# Single-residue swaps in a nanobody against a tetratricopeptide repeat protein

The target, a tetratricopeptide repeat protein from Acaryochloridaceae (possibly a single domain of it): MTEKAILDLLYQQGLELTQAGHYQEALERFRQLTSLNQDDSSGWNGQGTTLAALGNLEEALTAFDHVIRLSPTDRCAWNNRGCVLRGLKRYQEAIQSFDRAIELSPGYEAALENRQDVVDQMK

The starting nanobody (VHH): QVQLQESGGGLVQAGGSLRLSCAASGSIRSFDAMGWYRQAPGKQRELVAVITSVGTNYADSVKGRFTISRDNAKNTVYLQMDSLRPEDTAVYYCNAFQLRDGLSPYWGQGTQVTVSS

In silico complex, binder last:
Amino acid sequence: MTEKAILDLLYQQGLELTQAGHYQEALERFRQLTSLNQDDSSGWNGQGTTLAALGNLEEALTAFDHVIRLSPTDRCAWNNRGCVLRGLKRYQEAIQSFDRAIELSPGYEAALENRQDVVDQMK
Amino acid sequence: QVQLQESGGGLVQAGGSLRLSCAASGSIRSFDAMGWYRQAPGKQRELVAVITSVGTNYADSVKGRFTISRDNAKNTVYLQMDSLRPEDTAVYYCNAFQLRDGLSPYWGQGTQVTVSS
């Protein structure tokens, strides 16, 4: 089995566990993935998503920052960073992240709605 | 905007039952996952139960005693809590999660559950 095939299997297992709500087990798979290849943005995104679902928002932020470092034009990573920052009540930073997602994709409805939600919470 | 409204908390004797409800309202009408978390004083928030389109998952400490269910027509998730123990005393938070086009987690305000011995 090639290294690529192992990474793909770990990613697929992580996704299936995430979809089933088995977040701690999914996180273990994504961590194994990034331990084998630290430059795999999919593995870091999986970590961020499952960490956010577990309520570990500071660690989720770190994971999404890894995705952005590897893929700075990934609109979804910027939206995800914004969502985590919103949960941490770091509202101005959240808006900046959503703005970057919208700049990359002006029709990005999720980022537009999430940005407006933060603006409304600041009033 | 999305709002989550919890209800059903309160004071109950050990061995008793409570049913928590959480209704989601606002612009988003379906979620990939809905669930319940709890936080006891001095402890970290922990996952209690989650329901997705493909199944359910429970914390080991509540398996066999708690049941999560969802009414998609009402966009509402329920937590039936049976055989309650003093260790279940916590603030219970509803969570709703949408993963389409990125991450969008939503949290309720919390409802207190107190189990007396």

The site is mostly helical, and the starting binder meets it in two areas. CDR2 residues V50, T52, V54 and N57 cover target Q19 to Y23, while framework Y37 hydrogen-bonds to the backbone of target A53. CDR3 runs from target A52 and A53, past N79, N80 and C83, to Y108 and N114. Numbering is sequential along each chain and follows no antibody scheme.

Each reported effect is computed from a predicted structure, and nothing is measured. Every mutant carries one swap in the binder and is compared with the parent sequence, meaning the best design up to that point.

## 1. A33S

A33, in CDR1, only grazes target Y23. The predicted affinity of the A33S mutant comes out about even with that of the parent sequence, which is retained. The new hydroxyl hydrogen-bonds to Y23, and binder R29 gains contact with target A110. The bond may merely repay the cost of taking the hydroxyl out of water.

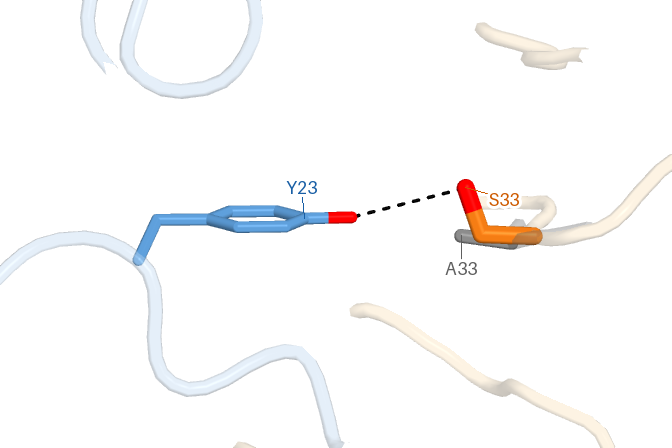
A33S beside target Y23, with the old side chain in gray, the new one in orange and target residues in blue, as in all close-ups. Only one of the repeated predictions is pictured each time, with dashes for its possible hydrogen bonds; the text follows the consensus of the predictions, so the two can differ.

## 2. G102A

G102, in CDR3, lies lightly against target C76, N79, N80 and Y108. In the G102A mutant, the modelled interaction is weakened, and the swap is dropped. No reliable binding arrangement emerges. A methyl group may crowd this close approach, or the loop may need backbone angles that favor glycine.

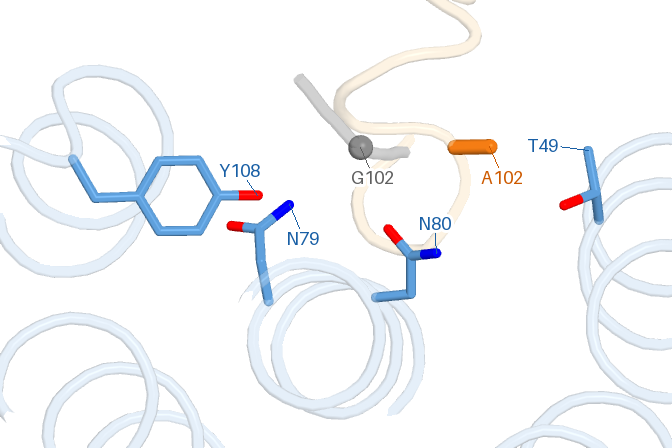
G102A laid onto the parent's pose, with target T49, N79, N80 and Y108.

## 3. F97R

The ring of CDR3 residue F97 rests on target A52 and A53. Predicted affinity for F97R is far lower than for the parent sequence, so phenylalanine stays. The mutant cannot be placed with confidence. Two alanines offer a small nonpolar surface that probably suits a flat ring and leaves a positive charge without a partner.

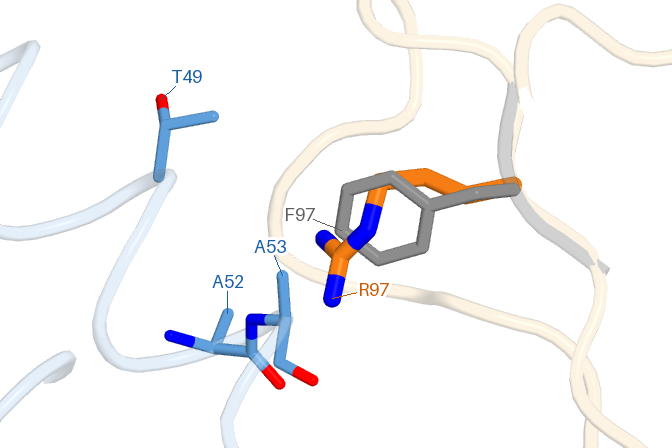
F97R laid onto the parent's pose, with target T49, A52 and A53.

## 4. L99S

L99, also in CDR3, makes only marginal contact with target T49. Set against the parent sequence, L99S comes out far behind in predicted affinity and is discarded. Its placement is uncertain. Leucine's sparse contacts do not explain so large a loss, though its nonpolar bulk may shield the interface or support the loop.

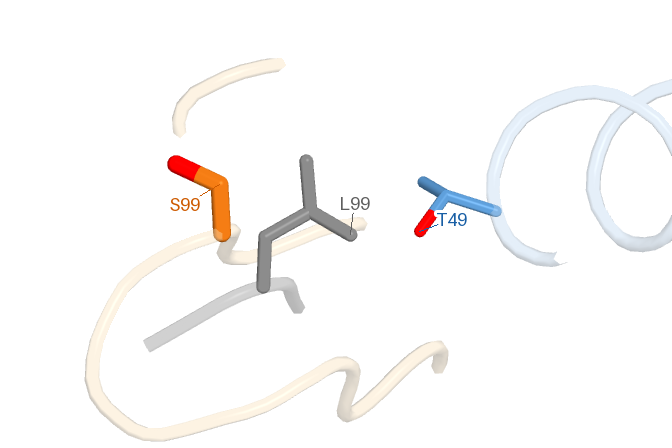
L99S near target T49.

## 5. S104D

CDR3 residue S104 hydrogen-bonds to target N114. In the S104D mutant, the computed interaction is greatly weakened, and the parent sequence stands. No dependable complex is predicted. Target E109, E113 and D117 make this region acidic, so an added carboxylate is probably repelled.

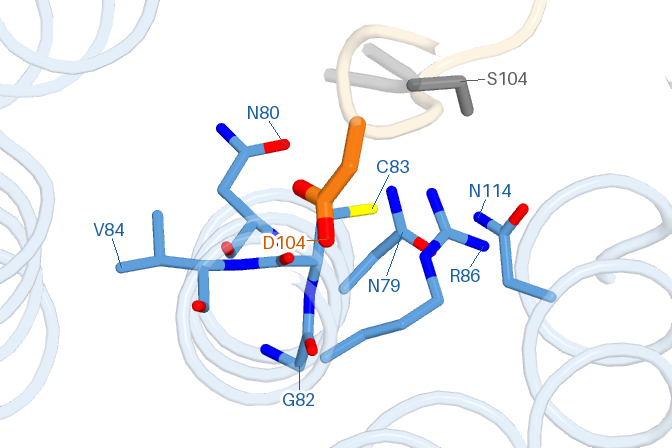
S104D laid onto the parent's pose, with target residues including N79, N80, R86 and N114.

## 6. L99W

This swap replaces L99, which just brushes target T49, with tryptophan. Predicted affinity is higher, and L99W becomes the parent sequence. The indole lies against target T18, Y23 and T49. Binder L47 also gains contact with target Y23, while binder L103 reaches target C83 and adds a backbone hydrogen bond to N114. The broad ring seems to fill space that leucine leaves open, seating the binder more closely.

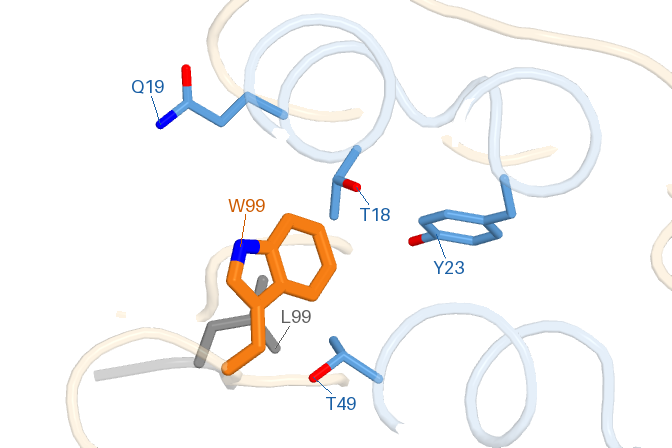
L99W among target T18, Q19, Y23 and T49.

## 7. N57L

In the parent sequence, CDR2 residue N57 sits against target G21 and H22, hydrogen-bonding to the G21 backbone and to H22. The predicted affinity of N57L falls far behind, so asparagine is kept. The mutant has no well-defined position on the target. Leucine is similar in size but lacks the amide, which suggests that this target loop needs a polar partner.

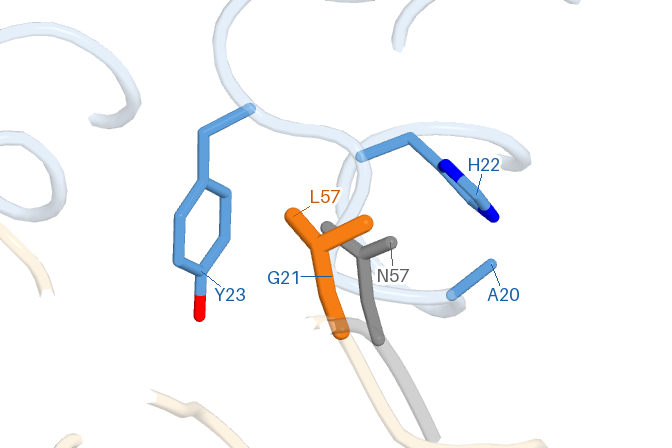
N57L beside target A20, G21, H22 and Y23.

## 8. D101P

D101, in CDR3, forms a salt bridge with target R75 and a backbone hydrogen bond to target Y108. With D101P, the modelled interaction is much weaker, and the swap is rejected. The complex is no longer predicted with confidence. Proline removes both the charge and the backbone NH, and it restricts the loop's shape; any of these could contribute.

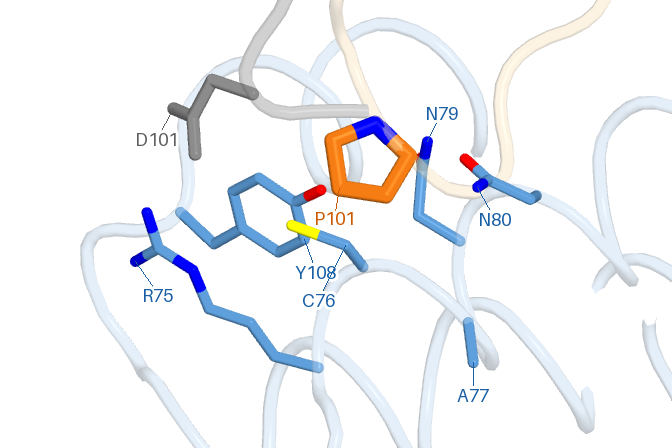
D101P laid onto the parent's pose, with target residues including R75, C76 and Y108.

## 9. D101Q

Here glutamine replaces the aspartate that engages target R75 and Y108. Predicted affinity is lower than for the parent sequence, which remains in place. The backbone bond to Y108 survives, but the salt bridge is lost, as is a contact between binder L103 and target T49. A neutral amide appears to be an incomplete substitute for the carboxylate.

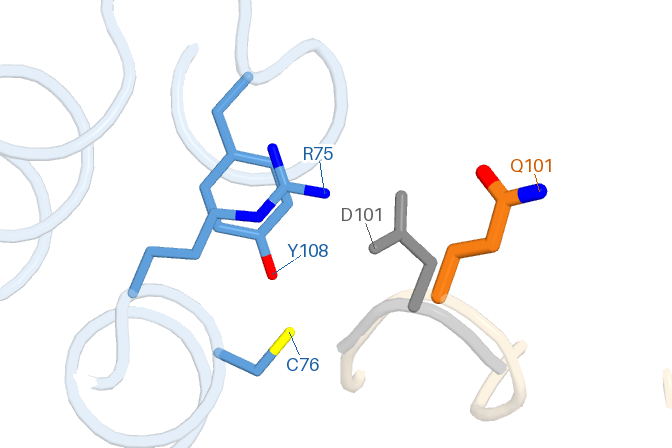
D101Q with target R75, C76 and Y108.

## 10. D101I

Isoleucine puts a branched, nonpolar side chain in place of D101, the partner of target R75 and Y108. The D101I mutant comes out behind in predicted affinity and is set aside. Again the backbone bond persists without the salt bridge, and a new contact between binder R29 and target E113 does not compensate. Glutamine and isoleucine both cost less than proline, suggesting that backbone geometry matters in addition to charge.

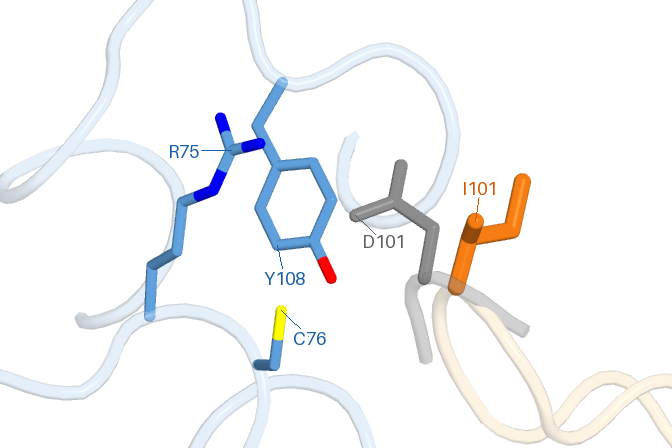
D101I with target R75, C76 and Y108.

## 11. W99Q

Binder W99 spans target T18, Y23 and T49. In the W99Q mutant, the predicted interaction is severely weakened, so tryptophan is retained. No trustworthy pose results. Glutamine is narrower and more polar, and it probably cannot cover the surface that the indole does.

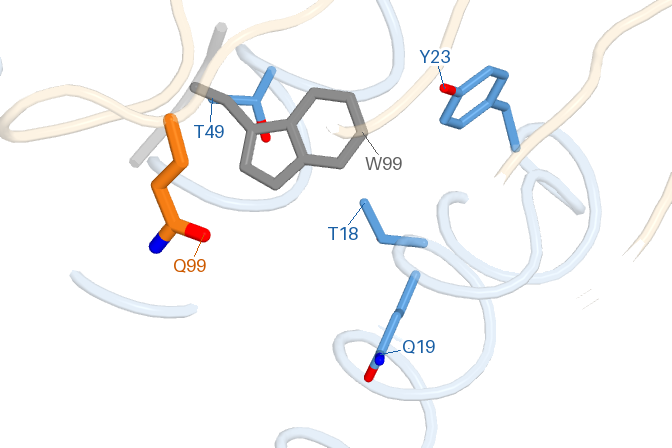
W99Q among target T18, Q19, Y23 and T49.

## 12. L103Y

The side chain of CDR3 residue L103 nestles among target T49, F64, N80 and C83, while its backbone hydrogen-bonds to N79, N80 and N114. Predicted affinity for L103Y is lower, and the parent sequence is unchanged. Tyrosine keeps N80 and C83 and reaches A52, but loses T49, F64 and the bond to N114. Binder W99 also trades target T49 for Q19. The ring seems too bulky to sit where leucine does.

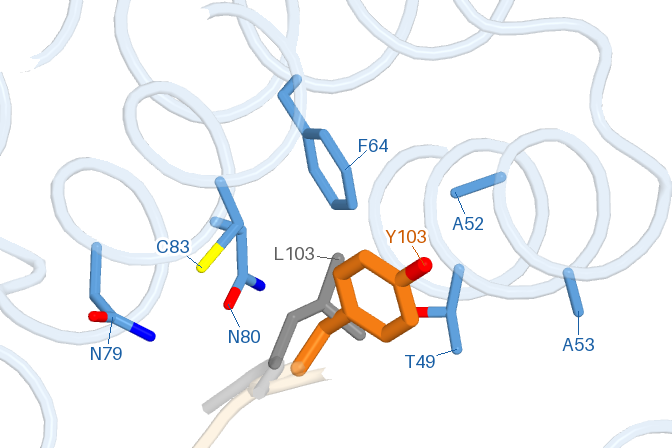
L103Y with target residues including T49, A52, F64, N80 and C83.

## 13. S104R

In the current parent sequence, S104 only skims target A110 and N114. The S104R mutant comes out ahead in predicted affinity and is carried forward alongside L99W. Arginine lies along target E109 and A110 and forms salt bridges with E109 and E113, although binder N57 loses its hydrogen bond to target H22. Together with the aspartate result, this points to a preference for positive charge facing the acidic patch.

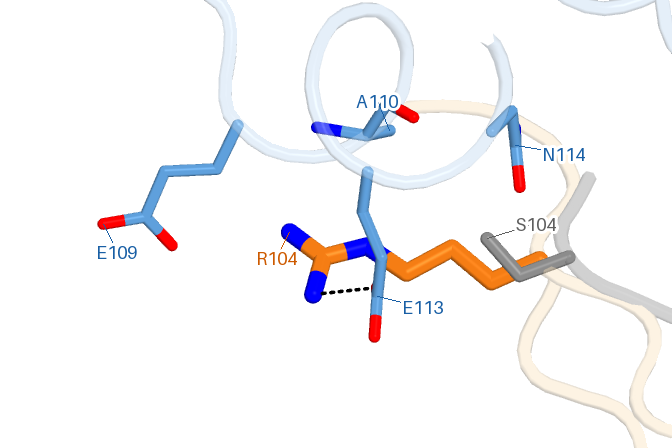
S104R with target E109, A110, E113 and N114.

## 14. G102S

Serine replaces G102, which passes close to target C76, N79, N80 and Y108. The modelled interaction is greatly weakened, and glycine stays. Serine makes only faint contact with N79. Binder D101 loses its links to target R75 and Y108, and binder L103 loses its backbone bond to target N114. As with alanine, even a small side chain appears to disturb this stretch of CDR3.

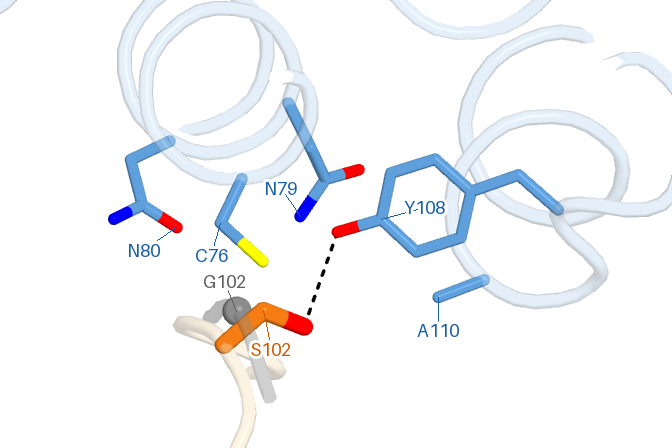
G102S with target C76, N79, N80, Y108 and A110.

## 15. W99M

This mutant offers methionine to target T18, Y23 and T49 in place of the W99 indole. Its predicted affinity is far lower than that of the parent sequence, and it is not kept. Its position on the target is unresolved. Hydrophobicity alone seems insufficient, since a flexible chain lacks the ring's broad, rigid face.

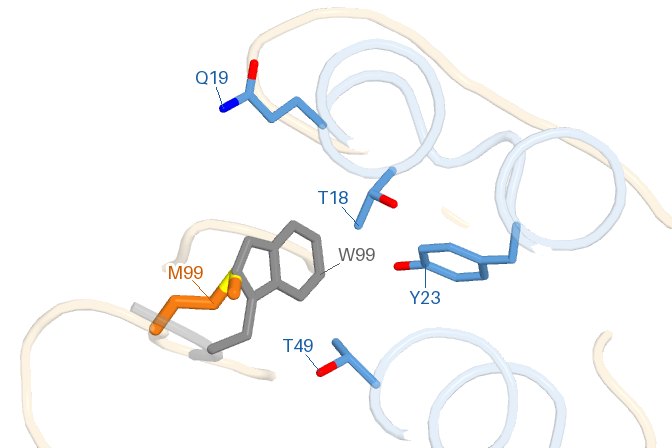
W99M laid onto the parent's pose, with target T18, Q19, Y23 and T49.

## 16. W99G

W99G removes the entire side chain that contacts target T18, Y23 and T49. The mutant trails the parent sequence by a wide margin in predicted affinity and is dropped. No convincing complex is obtained. Glycine presumably leaves a gap at the interface and may also loosen CDR3.

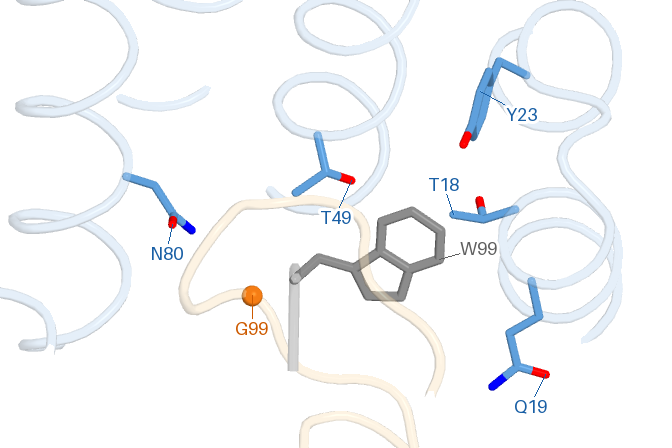
W99G with target T18, Q19, Y23, T49 and N80.

## 17. L103I

Isoleucine replaces its isomer L103, which touches target T49, F64, N80 and C83 and bonds through its backbone to N79, N80 and N114. The computed interaction is essentially preserved, and the parent sequence keeps leucine. Isoleucine retains all of these contacts except T49, and binder W99 gains target Q19. The pocket apparently tolerates different branching better than it does tyrosine's bulk.

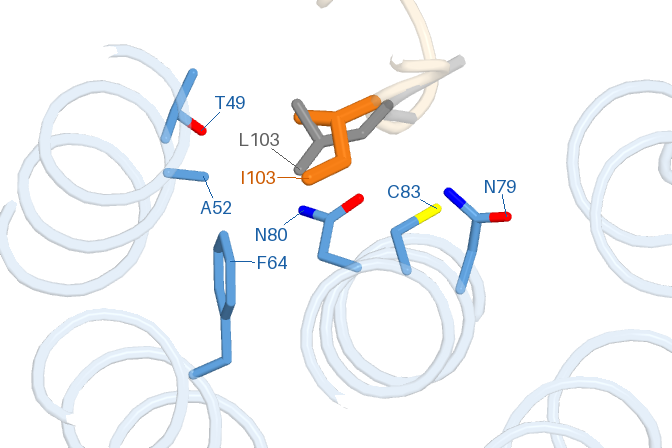
L103I with target T49, A52, F64, N79, N80 and C83.

## 18. W99L

This swap exchanges W99, which rests on target T18, Y23 and T49, for the original leucine, now with R104 present. Predicted affinity is far lower, so tryptophan remains. The binder shifts, and leucine meets target L15 and T49. Binder F97 loses target A53, and binder R104 loses its contact and salt bridge with target E109. The indole thus seems to help hold the wider interface in register.

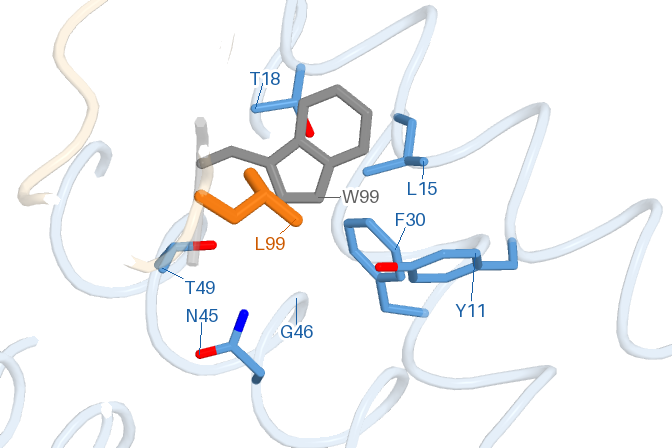
W99L with the old binder laid onto the new pose, showing target residues including L15, T18 and T49.

## 19. P105M

CDR3 residue P105 sits against target C83. The P105M mutant comes out ahead of the parent sequence in predicted affinity and is adopted. Methionine keeps the C83 contact and makes a backbone hydrogen bond to target R86, as proline did in the starting design. Meanwhile, binder D101 loses its salt bridge to target R75, binder L103 loses target T49, and binder R104 packs less against target E109. These contacts do not clearly explain the gain, though removing proline may let the loop settle more favorably.

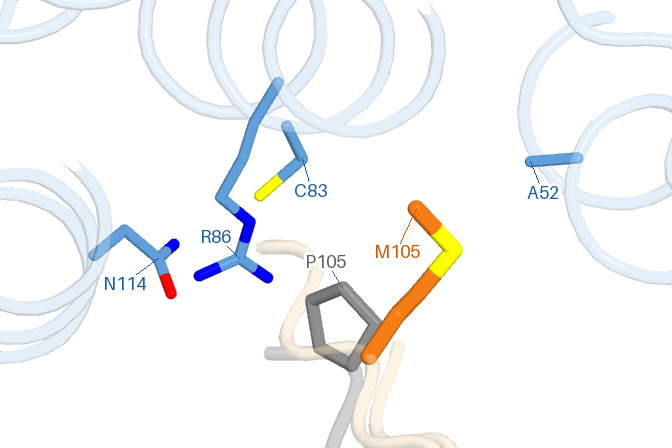
P105M with target A52, C83, R86 and N114.

## The final design and what the target favors

The best design overall combines L99W, S104R and P105M: QVQLQESGGGLVQAGGSLRLSCAASGSIRSFDAMGWYRQAPGKQRELVAVITSVGTNYADSVKGRFTISRDNAKNTVYLQMDSLRPEDTAVYYCNAFQWRDGLRMYWGQGTQVTVSS

Its interface is modelled with confidence, and its predicted binding is far better than that of the starting nanobody.

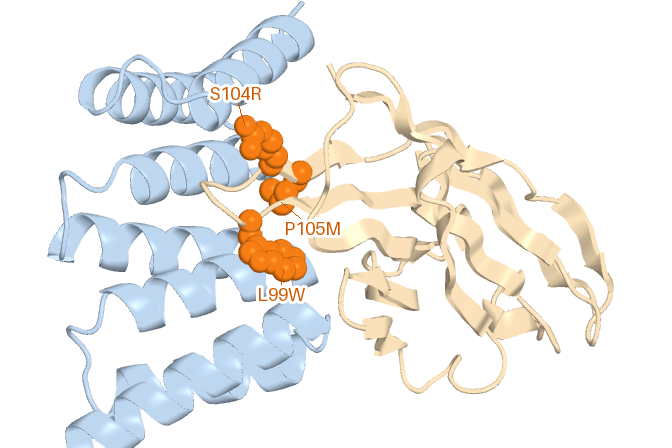
The whole final complex, with the target in pale blue, the binder in pale orange and the side chains that differ from the start as orange spheres.

The predictions favor an interface carried largely by CDR3. Binder position 99 prefers tryptophan against target T18, Y23 and T49, and every smaller residue tried does worse. Position 97 favors phenylalanine over arginine against target A52 and A53. Position 103 suits leucine or isoleucine beside target F64, N80 and C83, with its backbone bonded to N79, N80 and N114. Position 104 favors arginine facing the target's acidic patch, where it and binder R29 both pair with E113 in the final model. Methionine is preferred to proline at 105, for uncertain reasons.

The predictions also favor keeping glycine at 102 and aspartate at 101, although the latter's salt bridge to target R75 is absent from the final model. In CDR2, asparagine at 57 suits the backbone of target G21. The changes to avoid are shrinking residue 99, adding a side chain at 102, and placing proline at 101, tyrosine at 103, an acid at 104, a positive charge at 97 or leucine at 57.